# Fitting a minibinder to a CRISPR-associated protein

The surface this binder covers is a hydrophobic helical face, flanked by strands and loops and fringed with charged side chains. It belongs to a CRISPR-associated protein from the Bacteroidota/Chlorobiota group, and the 67-residue minibinder lays its second and third helices across it. Every structure and binding effect described here is inferred by computation, not observed in an experiment.

Target sequence: MLLNFSNHPSASWPENQIKIAQQWGVIQDLPFPPIDPTADEQEIDMLAQQYLSQILEINPNAVHVMGELTFSFKLIELLKSHGVTCIASTTSRNTQEMSDGTKVSKFEFVQFRSY

Starting binder: SSDYEDILRYIAEYFRENGSAREAVRALQELKEELAEELEEEGFSEEEIDELFNEALLAVYNAMMAA

The predicted pose of the binder on its target:
């Protein structure tokens, strides 16, 4: 099982991303919590411990983490220290100039990489 | 172009000056918050902004924490 820990439902992922993600098994979504912008390091650490316990009980093959970065970093550190694989998406940015002279940038999924 | 490259340059400069992974990640999060409105005006969705910055987080993590 791949645990998608983000607020980007896996059902809305491009088909090629879903196909590649399924190498870890069934994809399940876990909503990413809102992070109080005034939280200090101890509050971030406590929340990361709470989510670590929950994720370890789920026992996924890998966790895809996407959201607020300070919490994400701590959680990834904890998950890896418990032997859990953590991954991120990589993208390539393409900028096209339209016939009216405007520029459009598109992000395309490329692959997953491990932390 | 300049938005992604600017993010990476900011991370590199912060690492060079501070050497702290936790502080670099806080700076990256602050940069994400500062650039969000500009990126949305350039046509980036919230999902694409998250993907951009979590890819940058992976680079920071691997540069400082990876064995």
């Amino acid at each position: 099982m791949l645990l998608n820990f983000s607020n980007h439902p896996s059902a809305s992922w491009p088909e090629n991303q879903i196909k590649i993600a399924q190498q870890w098994g069934v994809i399940q979504d876990l909503p990413f919590p809102p992070i109080d912008p005034t939280a200090d390091e101890q509050e971030i650490d406590m929340l990361a411990q709470q989510y670590l316990s929950q994720i370890l009980e789920i026992n996924p093959n890998a966790v895809h983490v996407m959201g607020e970065l300070t919490f994400s970093f701590k959680l990834i550190e904890l998950l890896k220290s418990h032997g859990v694989t953590c991954i991120a998406s990589t993208t390539s940015r393409n900028t096209q100039e339209m016939s009216d002279g405007t520029k459009v940038s598109k992000f395309e999924f490329v692959q997953f990489r491990s932390y | 172009s300049s938005d992604y490259e600017d993010i990476l340059r900011y991370i590199a400069e912060y690492f060079r000056e501070n050497g702290s992974a936790r502080e670099a990640v806080r700076a990256l999060q602050e940069l994400k918050e500062e650039l969000a409105e500009e990126l949305e005006e350039e046509g980036f969705s919230e999902e694409e902004i998250d993907e951009l910055f979590n890819e940058a987080l992976l680079a920071v993590y691997n540069a400082m924490m990876a064995a």

Each design makes one or more swaps in the reference, meaning the best binder so far. Swaps carry forward only when their design becomes the new reference.

## The helical face and its rim

Would a design with V25E, L57I and M65Y bind better or worse than the starting binder? Far worse, the prediction says, and it cannot be placed reliably on the target. In the reference, the binder's Val25 and Leu57 both rest against the target's Leu69 and Phe73, while its Met65 only grazes target Glu77. Burying a charged glutamate there is a plausible cause, though the swaps are not tested separately.

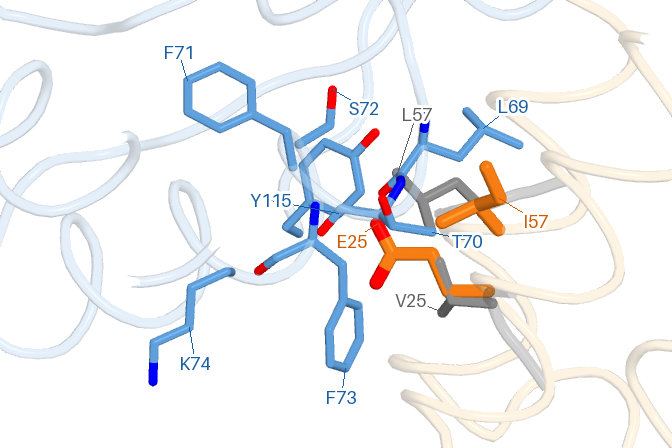
L57I and V25E are laid onto the earlier pose near target Leu69, Thr70 and Phe73, with old side chains gray, new ones orange and target residues blue. Dashes in these pictures mark polar contacts in a single prediction; the discussion ignores those that don't recur across predictions.

How do F44Q, E47N and D50S affect recognition of the target? Predicted recognition suffers. Binder position 44 keeps its contact with target Phe107 but loses Arg93. The binder's Asn47 still meets target His8, but its Ser50 lacks the hydrogen bond that aspartate makes to that histidine. Either loss could contribute.

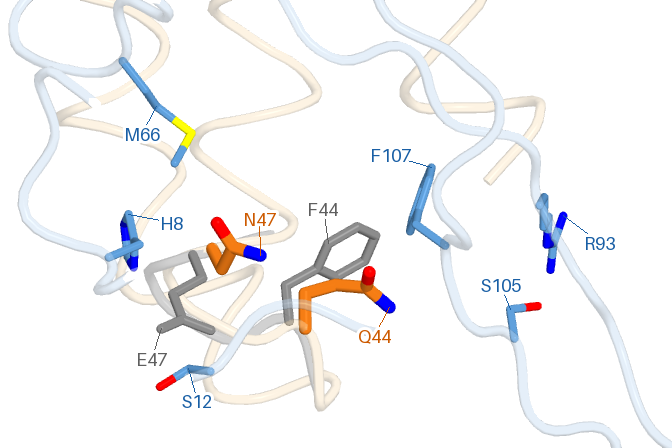
F44Q and E47N are shown with target His8, Arg93 and Phe107.

Is binding worse or better with Q29S? Worse, as modelled. The binder's Gln29 lies against target Glu68, Leu69 and Thr70 and hydrogen bonds to the backbone of Leu69. Serine only skims these residues and appears too short to make that bond.

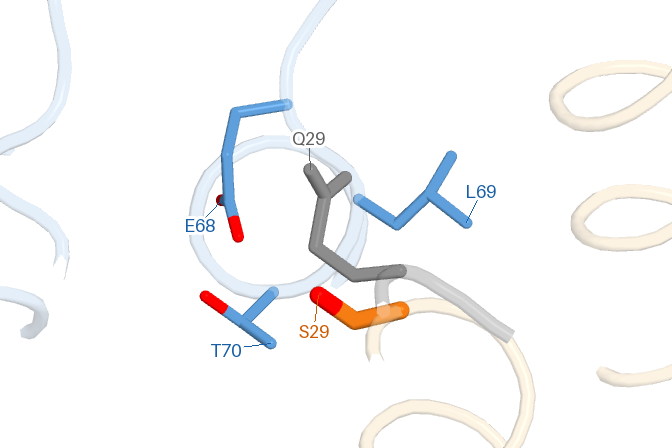
Q29S is shown beside target Glu68, Leu69 and Thr70.

Would L28W with E47N bind better or worse than the reference? The prediction is far worse, with no dependable bound arrangement. In the reference, binder Leu28 touches target Leu69, and binder Glu47 touches target Hispresent8. Since Asn47 still allows a bound pose in an earlier design, suspicion falls on the bulky tryptophan, which may not fit the leucine's space.

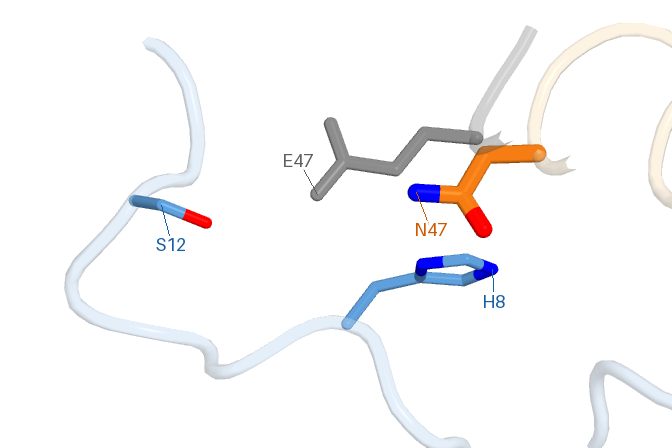
E47N is laid onto the earlier pose near target His8 and Ser12.

## The strands and the neighbouring hydrophobic patch

What does E51Q do to recognition? Predicted recognition improves, and this design becomes the reference. The binder's Glu51 leans on target Met66 and Thr91. Gln51 sits against target Thr91 and Phe107 and hydrogen bonds to both the backbone and side chain of Ser89. Glutamine is about the size of glutamate, but its neutral amide can donate hydrogen bonds as well as accept them, which probably suits this strand.

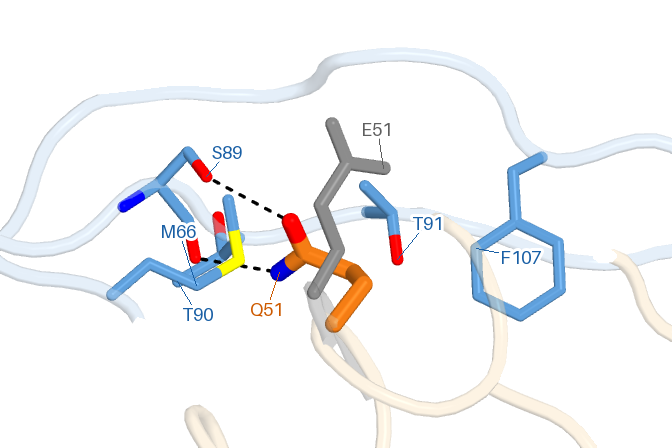
E51Q is shown with target Met66, Ser89, Thr91 and Phe107.

Is binding worse or better with S2D and L57V? It is predicted to be worse. The binder's Asp2 touches target Arg93 without serine's hydrogen bond, and its Val57 reaches target Leu69 but no longer Phe73 or Tyr115. Binder Gln51 also loses its bonds to target Ser89. A poorly filled hydrophobic patch is a reasonable explanation, although S2D may share the blame.

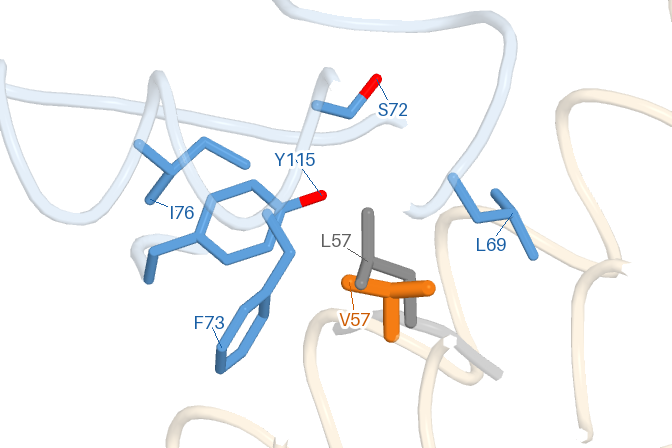
L57V is shown with target Leu69, Phe73 and Tyr115.

Would a design carrying E47L, E48F and D50Y bind better or worse? Far worse by computation, which finds no trustworthy placement for it. In the reference, the binder's Glu47 and Asp50 meet target His8, the aspartate through a hydrogen bond, and its Glu48 lies on target Phe107. Larger, greasier groups might crowd this rim, but there are no reliable new contacts to confirm that.

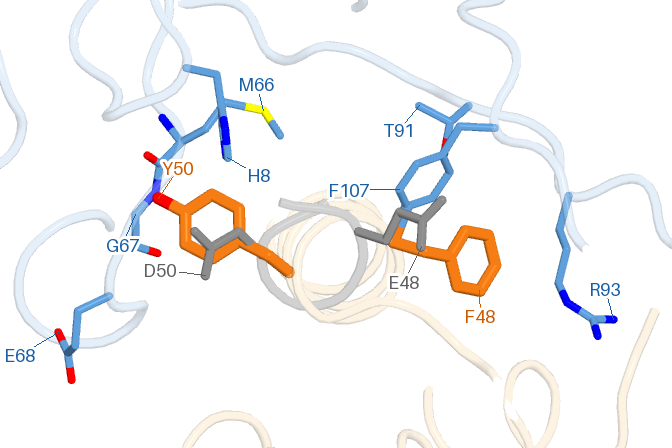
D50Y and E48F are shown with target His8, Met66 and Phe107.

How does recognition respond to F15Y, R22Y and L57F? It improves in the prediction, so all three swaps enter the reference. The binder's Phe57 keeps leucine's contacts with target Leu69, Phe73 and Tyr115 and adds Ser72 and Ile76. At binder position 22, tyrosine gives up a salt bridge to target Asp45, but removes a positive charge near Lys74 and settles against Glu41, Thr70, Phe73 and Lys74. Binder position 15 makes no lasting contact either way. Fuller aromatic packing probably helps, though no single swap can claim the gain.

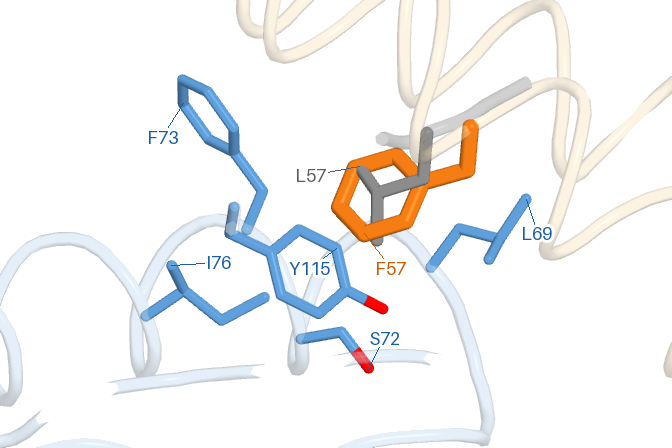
L57F is shown among target Leu69, Ser72, Phe73, Ile76 and Tyr115.

Does A27L make binding worse or better? Neither; predicted binding is about the same, and the reference stands. Position 27 lies on the binder's second helix, but neither alanine nor leucine engages the target from there.

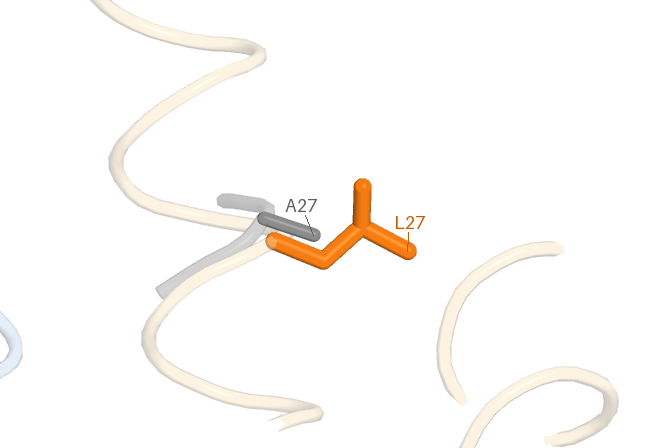
A27L is shown with no target residue close enough to draw.

## Along the binder's third helix

Would Q51S, N54Q and F57L together bind better or worse than the reference? Worse, as computed. The binder's Ser51 still bonds to the backbone of target Ser89, and its Gln54 trades a hydrogen bond to target Tyr115 for bonds to Ser72 and the Gly67 backbone. Binder Leu57, however, loses the ring's contacts with target Ser72 and Ile76. The new polar contacts apparently do not repay what is lost.

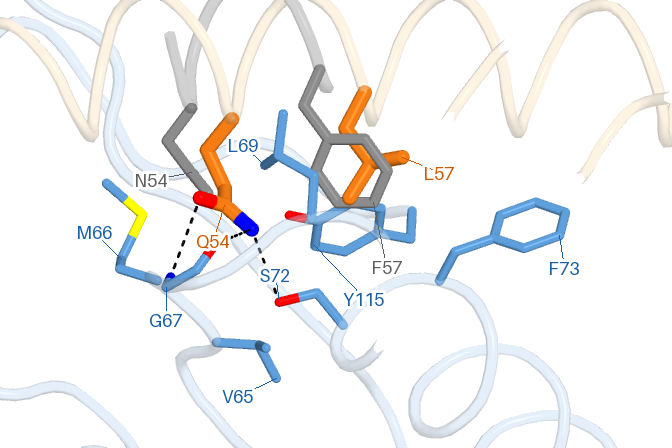
N54Q and F57L are shown with target Gly67, Ser72, Phe73 and Tyr115.

What is the effect of E48Y on recognition? Modelled recognition looks essentially the same, so the swap is not kept. The binder's Glu48 touches target Phe107, and tyrosine extends to Arg93 and Ser105 as well. Meanwhile binder Phe44 loses target Phe107, so the gain and loss may cancel.

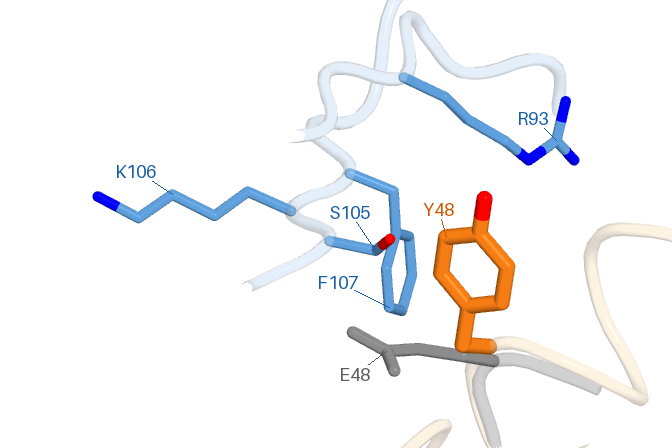
E48Y is shown beside target Arg93, Ser105 and Phe107.

Is binding worse or better with D50L and N54W? Far worse, according to the prediction. The binder's Trp54 keeps a hydrogen bond to target Tyr115 and spreads onto Val65, Gly67, Leu69, Ser72 and Ala88. Yet binder Leu50 cannot hydrogen bond to target His8, and binder Gln51 loses its bonds to target Ser89. The large ring may gain its contacts by displacing its neighbours, though its effect is not separated from the leucine's.

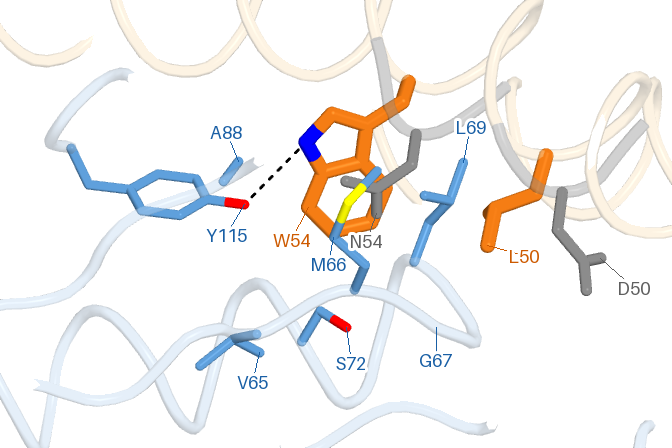
N54W and D50L are shown with target Val65, Met66, Gly67 and Tyr115.

Would N54V alone bind better or worse than the reference? It is expected to bind worse. Valine still touches target Met66 but has no polar group for asparagine's hydrogen bond to target Tyr115. Binder Gln51 again lets go of target Ser89, which suggests that these polar contacts support each other.

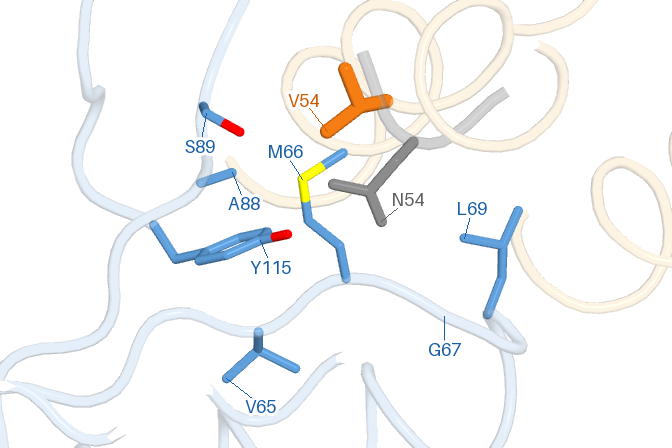
N54V is shown with target Met66, Ser89 and Tyr115.

How does F57V change recognition? Predicted recognition suffers badly. The binder's Phe57 spans target Leu69, Ser72, Phe73, Ile76 and Tyr115, whereas valine reaches only Leu69. The binder also loses hydrogen bonds from Gln51 to the target's Ser89 backbone and from Tyr61 to the target's Glu77. This lone swap suggests that filling the patch helps seat the whole helix.

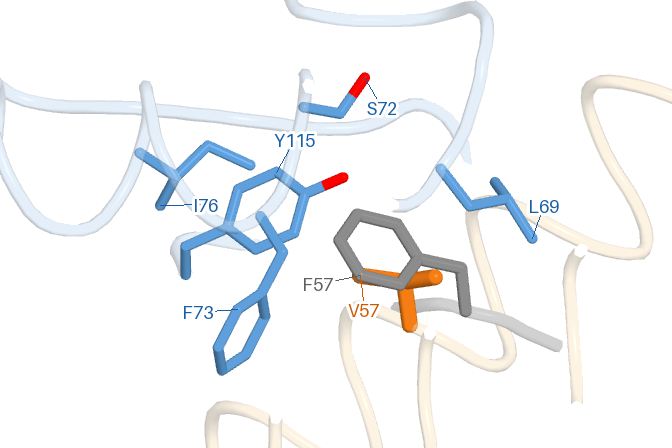
F57V is shown among target Leu69, Ser72, Phe73, Ile76 and Tyr115.

Do L58N and Y61F leave binding worse or better? Worse, in the model. The binder's Leu58 covers target Ala88, Arg113 and Tyr115, of which asparagine keeps only Tyr115. Without a hydroxyl, binder Phe61 loses the hydrogen bond to target Glu77, along with the contact with Lys80. Lost packing and lost polar bonding could each matter.

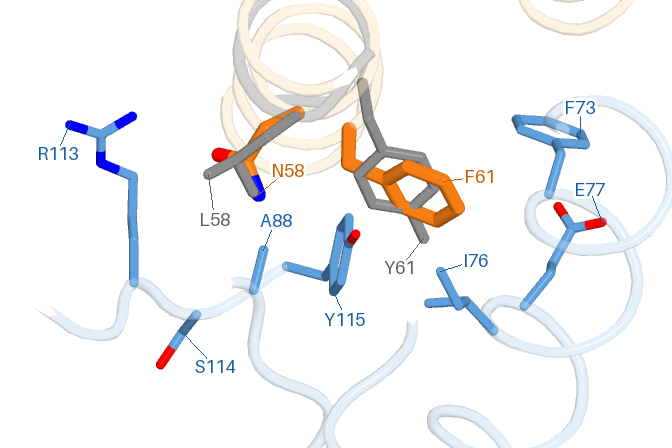
Y61F and L58N are shown with target Glu77, Ala88, Arg113 and Tyr115.

Would a design with N54H and E55Q bind better or worse? The computed answer is worse. The binder's His54 keeps the hydrogen bond to target Tyr115, and its Gln55 keeps those to target Thr91, so the local contacts explain little. The cost may lie nearby, where binder Gln51 and Tyr61 lose their bonds to target Ser89 and Glu77, respectively.

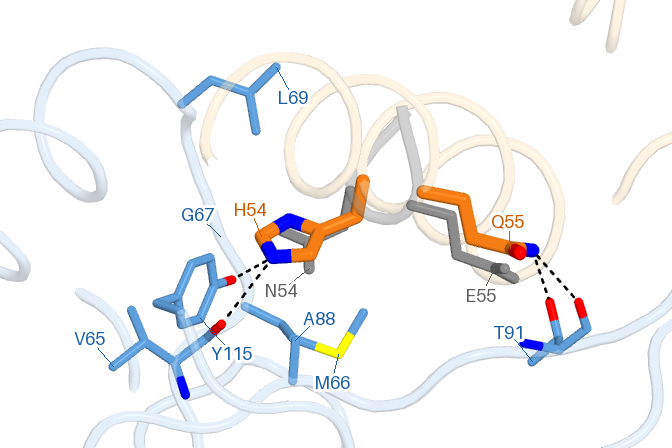
N54H and E55Q are shown with target Val65, Met66, Thr91 and Tyr115.

## The outskirts of the interface

What do Y4Q, N62T and M65K do to recognition? It looks essentially unchanged in the prediction, and the reference stays. The binder's Lys65 exchanges methionine's contact with target Phe73 for a salt bridge to Glu77, while its Thr62 drops asparagine's hydrogen bond to the backbone of target Ser114. These changes may offset each other. Binder position 4 has no persistent contact in either form.

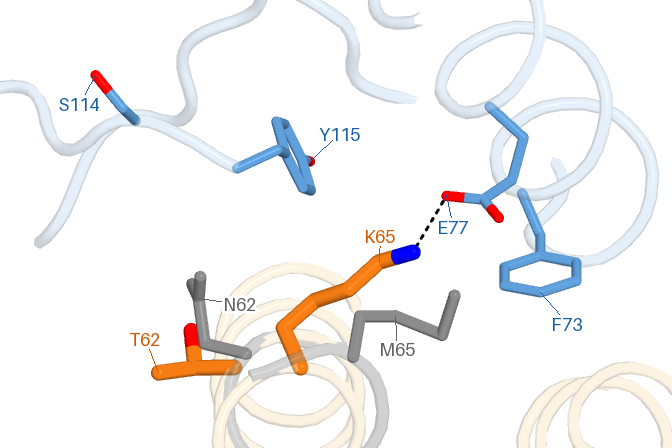
M65K and N62T are shown with target Phe73, Glu77 and Ser114.

Is binding worse or better with E47S and V60F? It is predicted to be better, and both swaps join the reference. The contacts do not readily explain why: binder Ser47 only brushes target His8, where glutamate rests against it, and binder position 60 has no lasting target contact before or after. Elsewhere, binder Asp3 gains a salt bridge to target Arg93, and binder Gln51 holds the backbone of target Ser89 but not its side chain. A subtle resettling of the helices is possible.

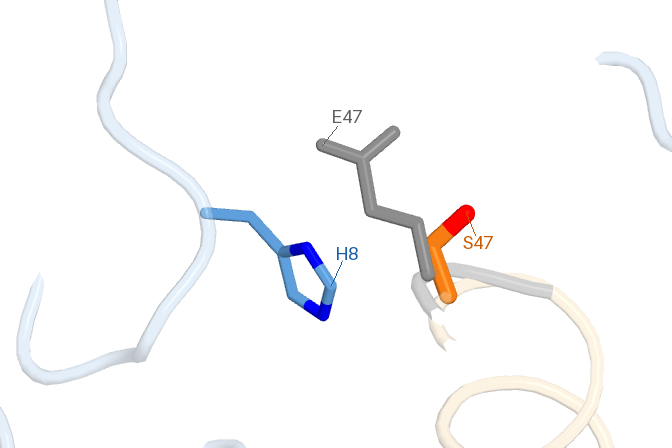
E47S is shown beside target His8.

Would D6S with A67Q bind better or worse than the reference? Neither; the prediction is about the same, and the swaps are left behind. Position 6 in the binder's first helix and position 67 at its tail make no sustained contact with the target, before or after.

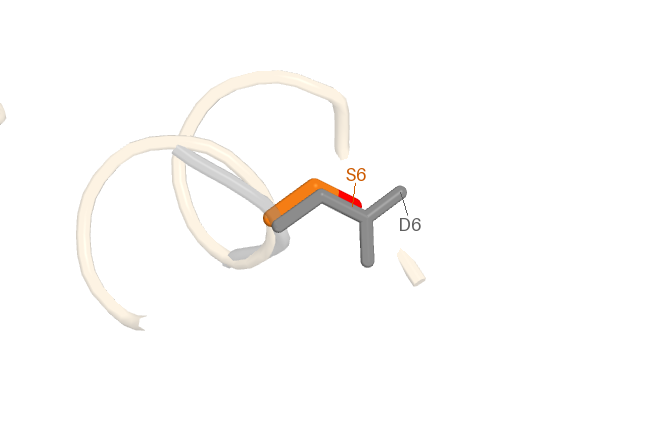
D6S is shown with no target residue near enough to draw.

## The interface as a whole

The best design combines F15Y, R22Y, E47S, E51Q, L57F and V60F. It is predicted to bind far better than the starting binder, and its interface is modelled with confidence.

Final binder: SSDYEDILRYIAEYYRENGSAYEAVRALQELKEELAEELEEEGFSESEIDQLFNEAFLAFYNAMMAA

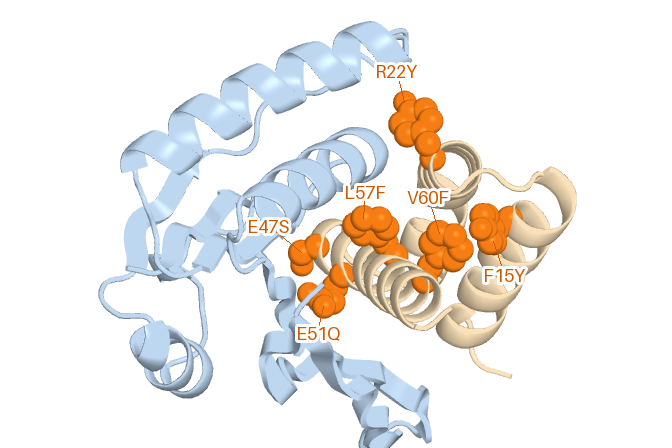
The whole final complex is shown with the target pale blue, the binder pale orange and the side chains that differ from the start as orange spheres.

The predictions favor a binder that fills the hydrophobic patch around target Leu69, Phe73, Ile76 and Tyr115. On the binder, that means phenylalanine at 57, supported by aliphatic Val25, Leu28 and Leu58 and by tyrosines at 22 and 61, although the evidence for these supporting residues comes from combined swaps.

Around that patch, they favor neutral amides of suitable length: binder Gln29 for the backbone of target Leu69, binder Gln51 for the backbone of target Ser89, and binder Asn54 for target Tyr115. Every design that replaces Asn54 fares worse in prediction, as does every design that replaces binder Asp50, though the latter is never changed alone.

The predictions argue against shrinking binder positions 29 or 57 and, less directly, against a charge at 25 or tryptophan at 28 or 54. Binder positions 4, 6, 27 and 67 appear to tolerate the swaps tried. Above all, they favor close packing that leaves the neighbouring hydrogen bonds in place over extra contact for its own sake.